# Fitting a minibinder to the strands of an ERCC4 domain

Exposed strands pose two chemical problems for a binder: their backbone groups need hydrogen-bond partners, and the surrounding mixture of nonpolar and charged side chains needs a complementary surface. The site here belongs to an ERCC4 domain-containing protein from Eggerthellaceae.

Target sequence: MIDTRQADGKHTLKHDYFATAGIRTVRTKLYVGDYMFVGGTTSVDTKARLLELAQNVDQQHDRFRNELVKAKEAGIKLVVLVENEDGVTDFATLAKWQNPRRFVNAKKGLRPPIDGMRLAKACLTMEKKYSARFLFCTPEEAGARVIEILDGADYATDDA

Starting 64-residue minibinder: MSEERRRLLRELFRLLRELRRYAAEDGEAAIFQGVDESSGDEDSIREFMRVVREEIERRRRRRQ

Co-folded model of the target and the binder:
Amino acid sequence: MIDTRQADGKHTLKHDYFATAGIRTVRTKLYVGDYMFVGGTTSVDTKARLLELAQNVDQQHDRFRNELVKAKEAGIKLVVLVENEDGVTDFATLAKWQNPRRFVNAKKGLRPPIDGMRLAKACLTMEKKYSARFLFCTPEEAGARVIEILDGADYATDDA
Amino acid sequence: MSEERRRLLRELFRLLRELRRYAAEDGEAAIFQGVDESSGDEDSIREFMRVVREEIERRRRRRQ
Repeated sequence: MIDTRQADGKHTLKHDYFATAGIRTVRTKLYVGDYMFVGGTTSVDTKARLLELAQNVDQQHDRFRNELVKAKEAGIKLVVLVENEDGVTDFATLAKWQNPRRFVNAKKGLRPPIDGMRLAKACLTMEKKYSARFLFCTPEEAGARVIEILDGADYATDDA
Repeated sequence: MSEERRRLLRELFRLLRELRRYAAEDGEAAIFQGVDESSGDEDSIREFMRVVREEIERRRRRRQ
């Protein structure tokens, strides 16, 4: 019996990629984000879906903002990598994203959720204010993108 | 930010810089993977520092 690679791959796909690439992982609590190279000062914080990003920016804004502040104050470059299957690859396509929670909120009599345009503007503002970066990918490419981001990091404040 | 947190962060970055030197020389690609929601509290910093120190020691032993 051969297992296909069509199951939930959000964490499994990244871990499969790391194993195949010969990259050892060391599990630990991190100050910010989900992944750092041993000895690096860039951290990648992954979001599993655009809805997760929307929740962070809208409903959990203070908590998410505090993480960005903590990273900036500590001198850690924080890259938020947003995995999605919605065709979002950049801020222009994010701005066109239609938040599916709009139907749930309408049925419950709640205010509309943040839309793609406002989400993109908020993320751009956070990039500038906290020197953060927002990047987008599919779940299948996320492992490679984490390594690419970490490998390309150049945080000169530690090496004058 | 409290003075204790500032001291812990300065020490953490000193350790990370030391680890970076070893990692650059070793050529071994390795990743710290977060296991819990980060609280950013002092205990989380101390726990991360413990792991960083262990990794430094592991790499020192390889040089001997």

The binder has two helices and a strand whose backbone pairs with target R24, V26 and T28 on one side and target D34, M36 and V38 on the other. All complexes are modeled, so structures and binding outcomes alike are predictions rather than measurements.

Each candidate is made from the parent, the best design so far, and compared with it. Residues belong to the binder unless labeled as the target's.

## 1. R20Y, S39I

After R20Y and S39I, the binder is predicted to hold the target far more loosely than the parent does. In the parent, R20 in the first helix rests against target G39, and the loop backbone at S39 hydrogen-bonds to target K70. The candidate has no reliable pose, so neither mutation can be singled out. The parent stays.

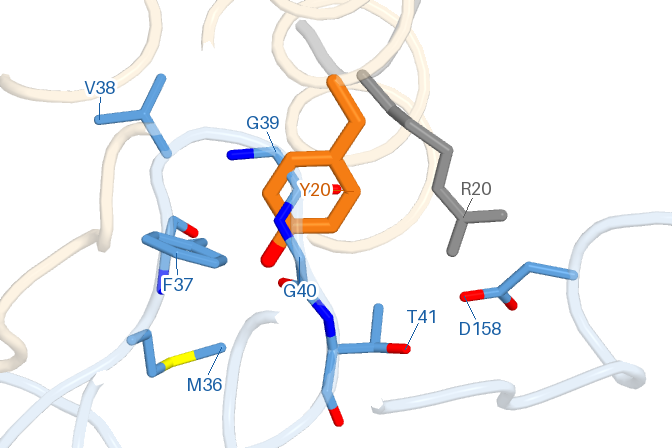
R20Y overlaid on the parent's pose, with the old side chain gray, the new one orange and target residues, including V38, G39 and G40, blue. Here and below, any dashes link polar atoms that lie close in one sampled model; the text goes by what most predictions agree on, which may be fewer bonds.

## 2. F13Y, V35A, E37L, G40A

Following F13Y, V35A, E37L and G40A, modeled binding is much weaker. F13, in the first helix, ordinarily nestles against target T41, A74 and I76. In the loop, V35 lies along target R27 to K29, E37 pairs with target R63, and G40 makes little contact. An added hydroxyl at 13 or lost bulk at 35 could disturb packing, but the candidate's placement is uncertain. None is kept.

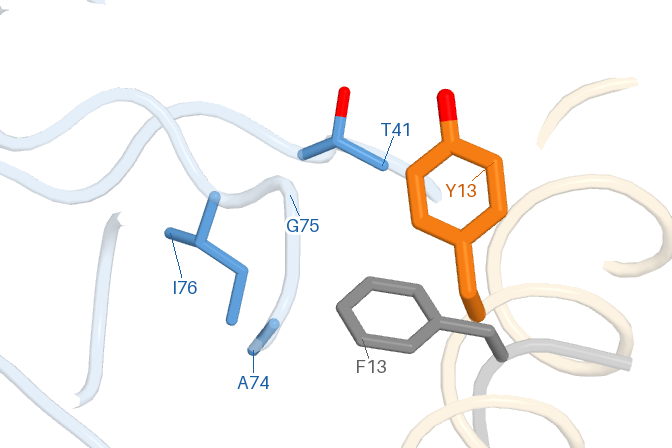
F13Y with target T41, A74, G75 and I76.

## 3. I31Q, G34I, D36S, F48W

The form carrying I31Q, G34I, D36S and F48W is predicted to perform far worse than the parent. Strand residue I31 had faced a nonpolar patch including target F18, I23 and F37, while G34 paired with the backbone of target D34. Loop residue D36 only grazed target K29, and F48 in the second helix met target T28, L30 and M36. Without a dependable complex, the cause is unresolved, and the parent stands.

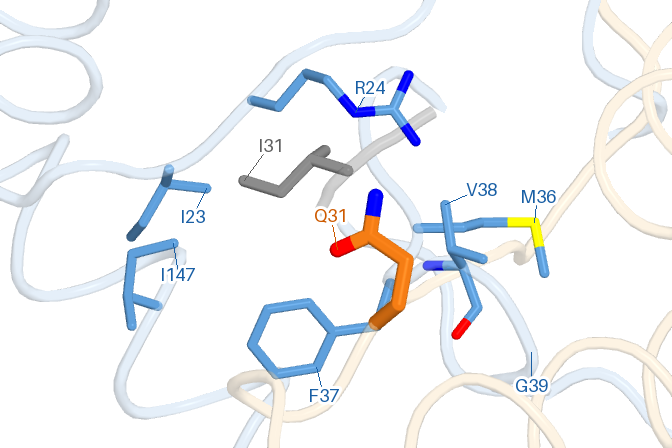
I31Q laid onto the parent's pose, with target I23, F37 and I147.

## 4. E55A

The computed effect of E55A on binding is unfavorable. E55, in the second helix, forms a salt bridge with target R24, whereas alanine makes no lasting contact. A few contacts elsewhere also disappear, including that of A30 with target V38. Because binder R58 and R59 sit near target R24, the glutamate probably offsets a cluster of positive charge. E55 is retained.

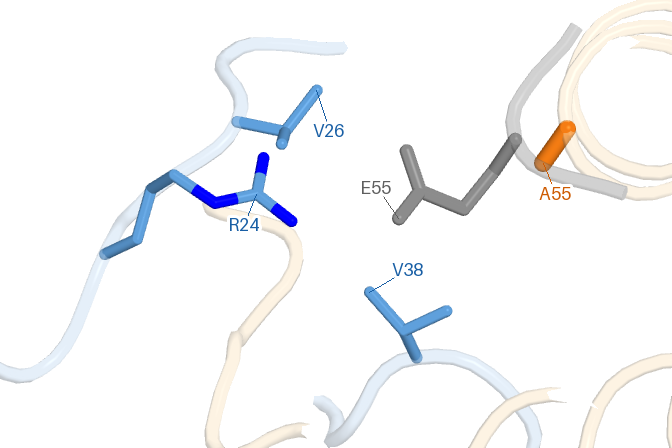
E55A with target R24, V26 and V38.

## 5. S39D, F48S

After S39D and F48S, the binder is expected to grip far more loosely than the parent. Serine removes the ring that covered target T28, L30 and M36, and aspartate adds charge where the loop backbone met target K70. Lost nonpolar packing is a plausible cause, though no trustworthy pose confirms it. Both mutations are dropped.

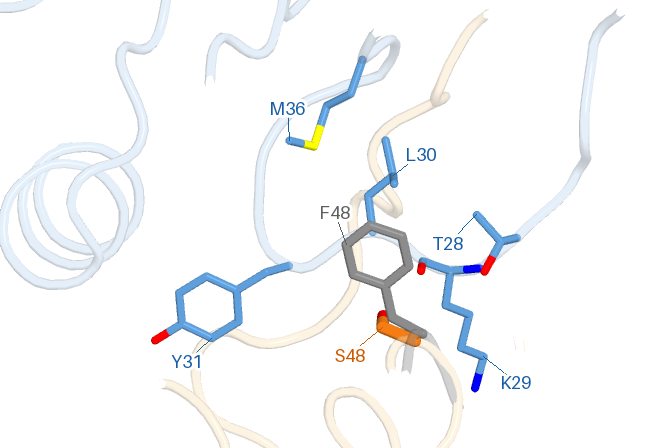
F48S superimposed on the parent's pose, with target T28, L30 and M36.

## 6. E37R

Following E37R, the binder is predicted to bind more strongly. This loop position gives up its salt bridge with target R63 and now lies near the like-charged target R5, so its own contacts do not explain the gain. Elsewhere, target K70 loses both its proximity to binder R5, perhaps easing repulsion, and its hydrogen bond to the S39 backbone. This candidate becomes the parent.

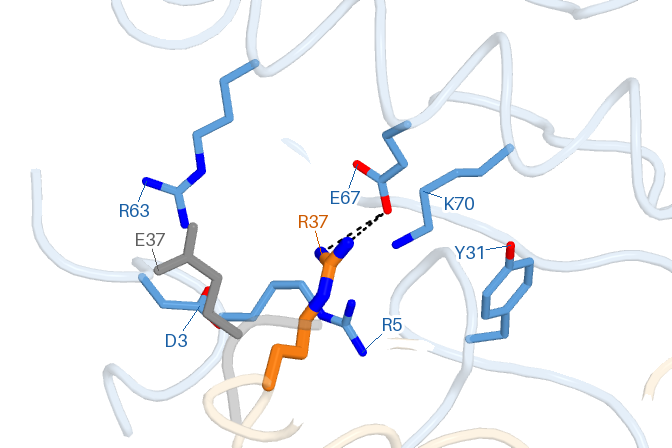
E37R with target R5, R63, E67 and K70.

## 7. F48W

Against the target, the F48W form performs far worse than the parent in the prediction. Phenylalanine fits against target T28, L30 and M36, but with tryptophan no convincing complex emerges. Both side chains are aromatic and largely nonpolar, which suggests that this patch selects for size and shape. F48 stays.

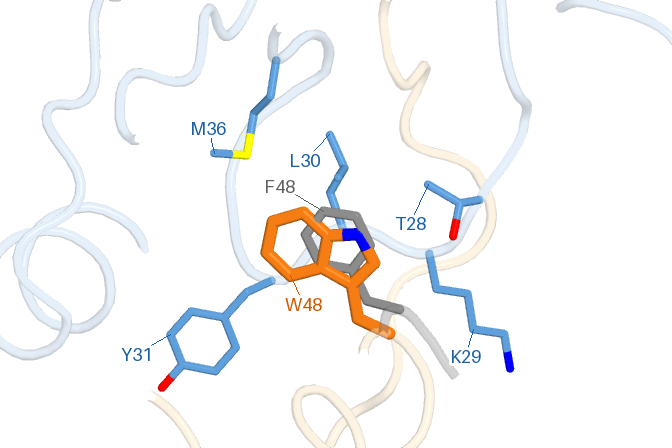
F48W with target T28, L30, Y31 and M36.

## 8. Q33V

The predicted effect of Q33V is unfavorable. Valine preserves the strand's backbone bonds to target V26 and T28 and touches target T25 and Y35, but loses glutamine's hydrogen bond to target H15. Although valine generally suits strands, it may be too short to reach that histidine. The parent is unchanged.

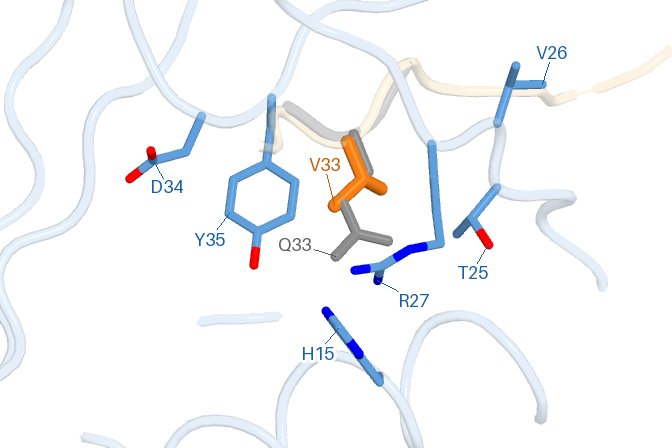
Q33V with target H15, T25 and Y35.

## 9. I31A

After I31A, the modeled binder holds on about as tightly as the parent. Isoleucine contacts target F18, I23, T25, Y35 and F37, and alanine reaches only the last of these. The backbone bonds to target R24 and V26 survive, and A29 adds another to target R24, which may compensate for the lost packing. The mutation is not carried forward.

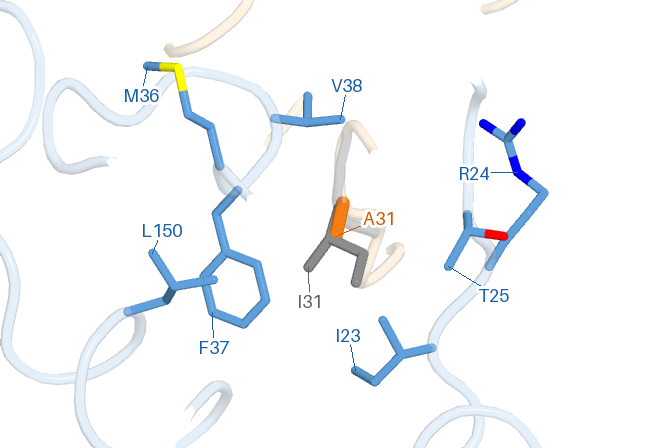
I31A with target I23, R24, T25 and F37.

## 10. R20K, S44Q

Following R20K and S44Q, computed binding is stronger. K20 keeps the contact with target G39 and adds target Y155, while Q44 in the second helix only skims the surface. Elsewhere, A29 gains a backbone bond to target R24, and D41 settles against target K70. The credit cannot be divided, and both mutations enter the parent.

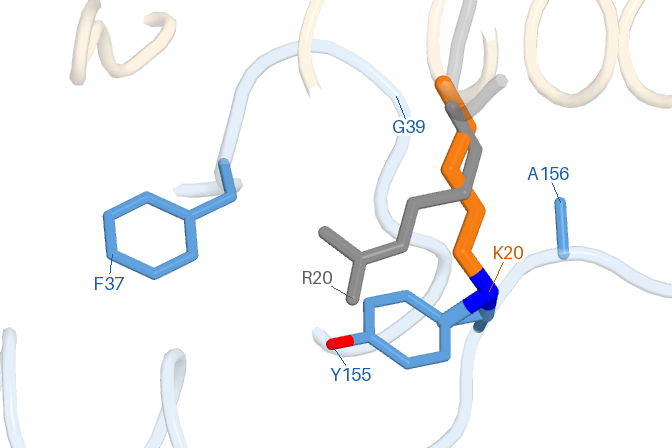
R20K with target G39 and Y155.

## 11. D41N

The D41N form is predicted to perform far worse than the parent. At the start of the second helix, asparagine still touches target Y31 and K70, but a hydrogen bond replaces the salt bridge to that lysine. Q44 also bonds to target K70, while M1 loses target E73 and K20 loses target Y155. Since aspartate and asparagine are similar in size, lost charge is the likely cause. D41 remains.

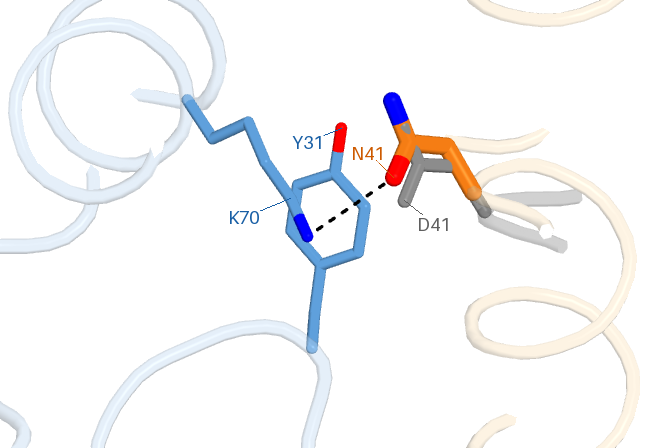
D41N with target Y31 and K70.

## 12. K20E, F32Y, D36W, E47R

Together, K20E, F32Y, D36W and E47R have a strongly unfavorable computed effect. In the parent, D36 forms a salt bridge with target K29 and E47 lies against it, so the mutations strip two acids from beside one lysine. They also reverse the charge near target G39 and add a hydroxyl to the strand ring facing target V26, T28 and V38. Any of these could matter, as the pose is unresolved. All are discarded.

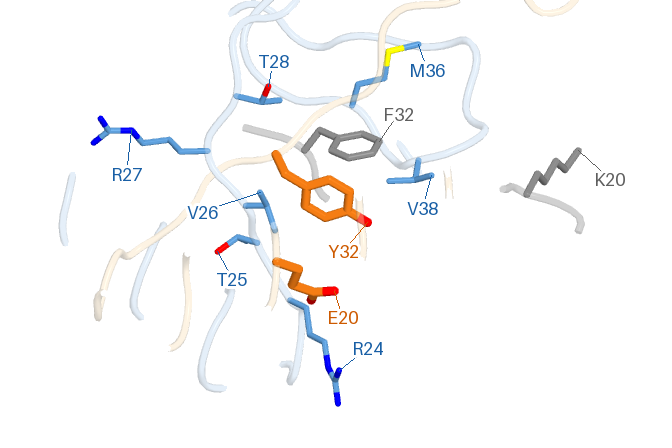
F32Y and K20E, with target V26, T28, M36 and V38.

## 13. L16Q, Q33I, I45L, R58W

After L16Q, Q33I, I45L and R58W, the binder is predicted to hold on more tightly than the parent. In the first helix, Q16 hydrogen-bonds to the backbone of target G39 and G40, which leucine scarcely reached. I33 contacts target H15, T25 and Y35; set beside Q33V, this hints that reaching the histidine matters more than hydrogen-bonding to it.

In the second helix, L45 maintains contact with target Y31, and W58 replaces a like charge near target R24 with a ring that lies against it. No mutation is isolated, and all four pass into the new parent.

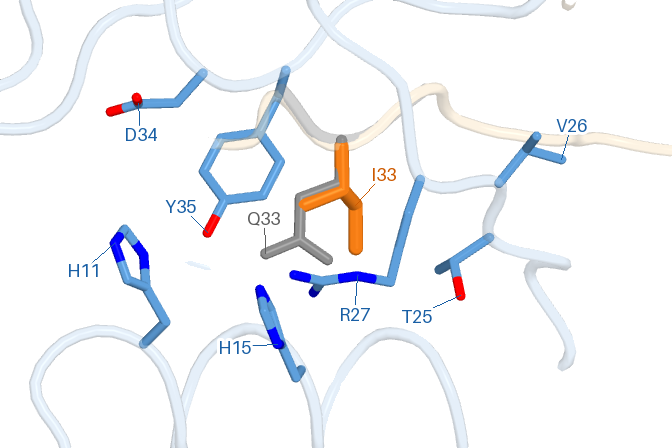
Q33I with target H15, T25 and Y35.

## 14. D41N, I56T

Following D41N and I56T, binding is expected to be much weaker. N41 loses target K70 altogether and only brushes target Y31. Position 56, in the second helix, has no persistent target contact in either form. Candidate 11 points to D41N as the likelier cause, although threonine could also unsettle the helix. The parent stands.

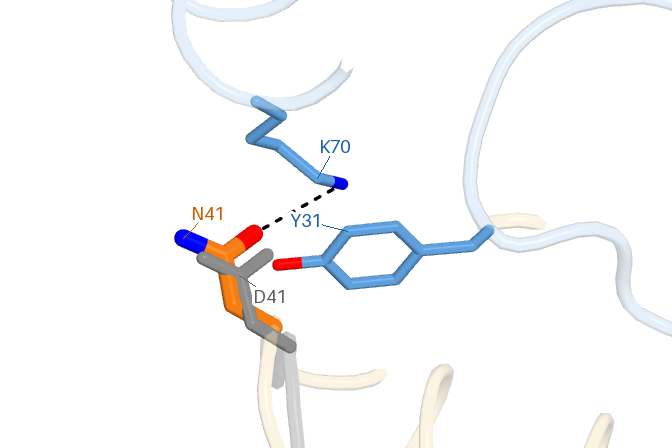
D41N beside target Y31 and K70.

## 15. E28F, A30V, F32N, R37Q

The form with E28F, A30V, F32N and R37Q fares far worse than the parent in the model. Loop residue E28 was peripheral, but strand residue A30 sat against target R24 and V38, and F32 spanned target V26, T28, L30, F37 and V38. In this parent, R37 also forms salt bridges with target D34 and E67. Crowding, lost packing or lost charge could each contribute, but the candidate cannot be placed reliably. None is adopted.

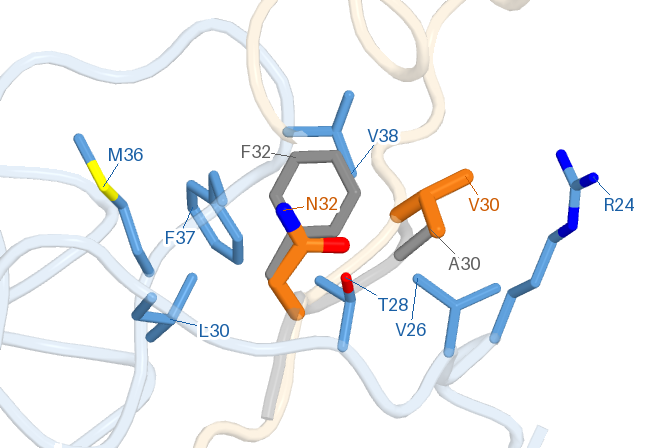
F32N and A30V with target R24, V26, T28 and V38.

## 16. F48V

The predicted effect of F48V is strongly unfavorable. No well-defined complex results, but valine is presumably too small to cover target T28, L30 and M36 as phenylalanine does. Taken with F48W, this suggests a narrow tolerance for size. The parent is kept.

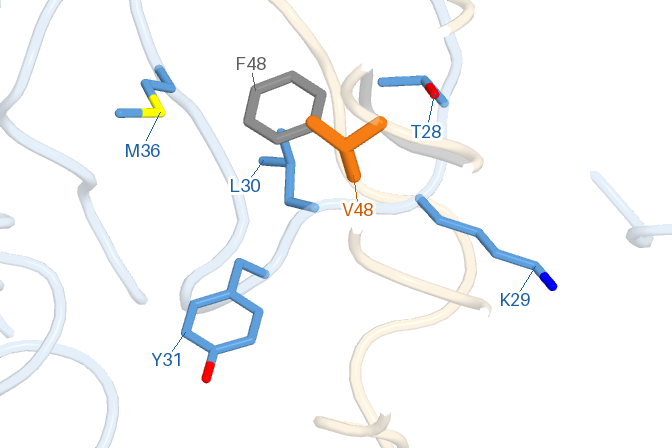
F48V with target T28, L30 and M36.

## The resulting design

Candidate 13 is the overall best and is predicted to bind far better than the starting design. It carries L16Q, R20K, Q33I, E37R, S44Q, I45L and R58W, and its interface is modeled with confidence.

Final sequence: MSEERRRLLRELFRLQRELKRYAAEDGEAAIFIGVDRSSGDEDQLREFMRVVREEIEWRRRRRQ

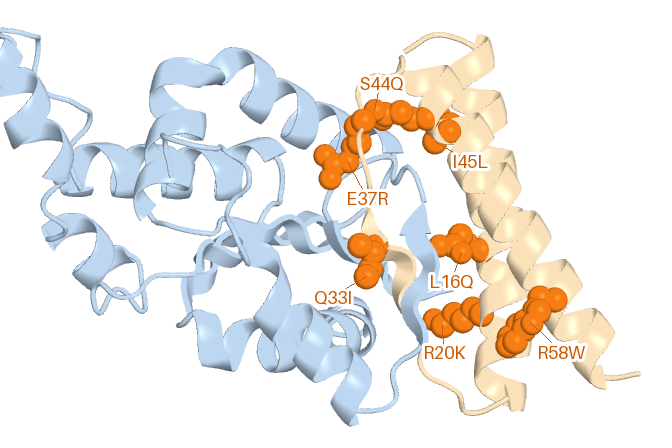
The final complex, with the target pale blue, the binder pale orange and side chains that differ from the start as orange spheres.

## What this target wants

The predictions favor a strand at positions 30 to 34 paired with the target's backbone on both sides and supported by nonpolar packing. Phenylalanine at 48 is the clearest packing preference. F13, F32 and V35 also sit in the interface, though they are mutated only in combinations. Position 33 seems to need enough length to reach target H15, whereas position 31 tolerates alanine.

Around this core, the predictions favor acids at 41 and 55, facing target K70 and R24, and arginine over glutamate at 37, near target D34 and E67. Glutamine at 16, lysine at 20 and tryptophan at 58 are supported only as members of improved combinations.

The models argue against a larger or smaller side chain at 48, valine at 33, and removing the negative charge at 41 or 55.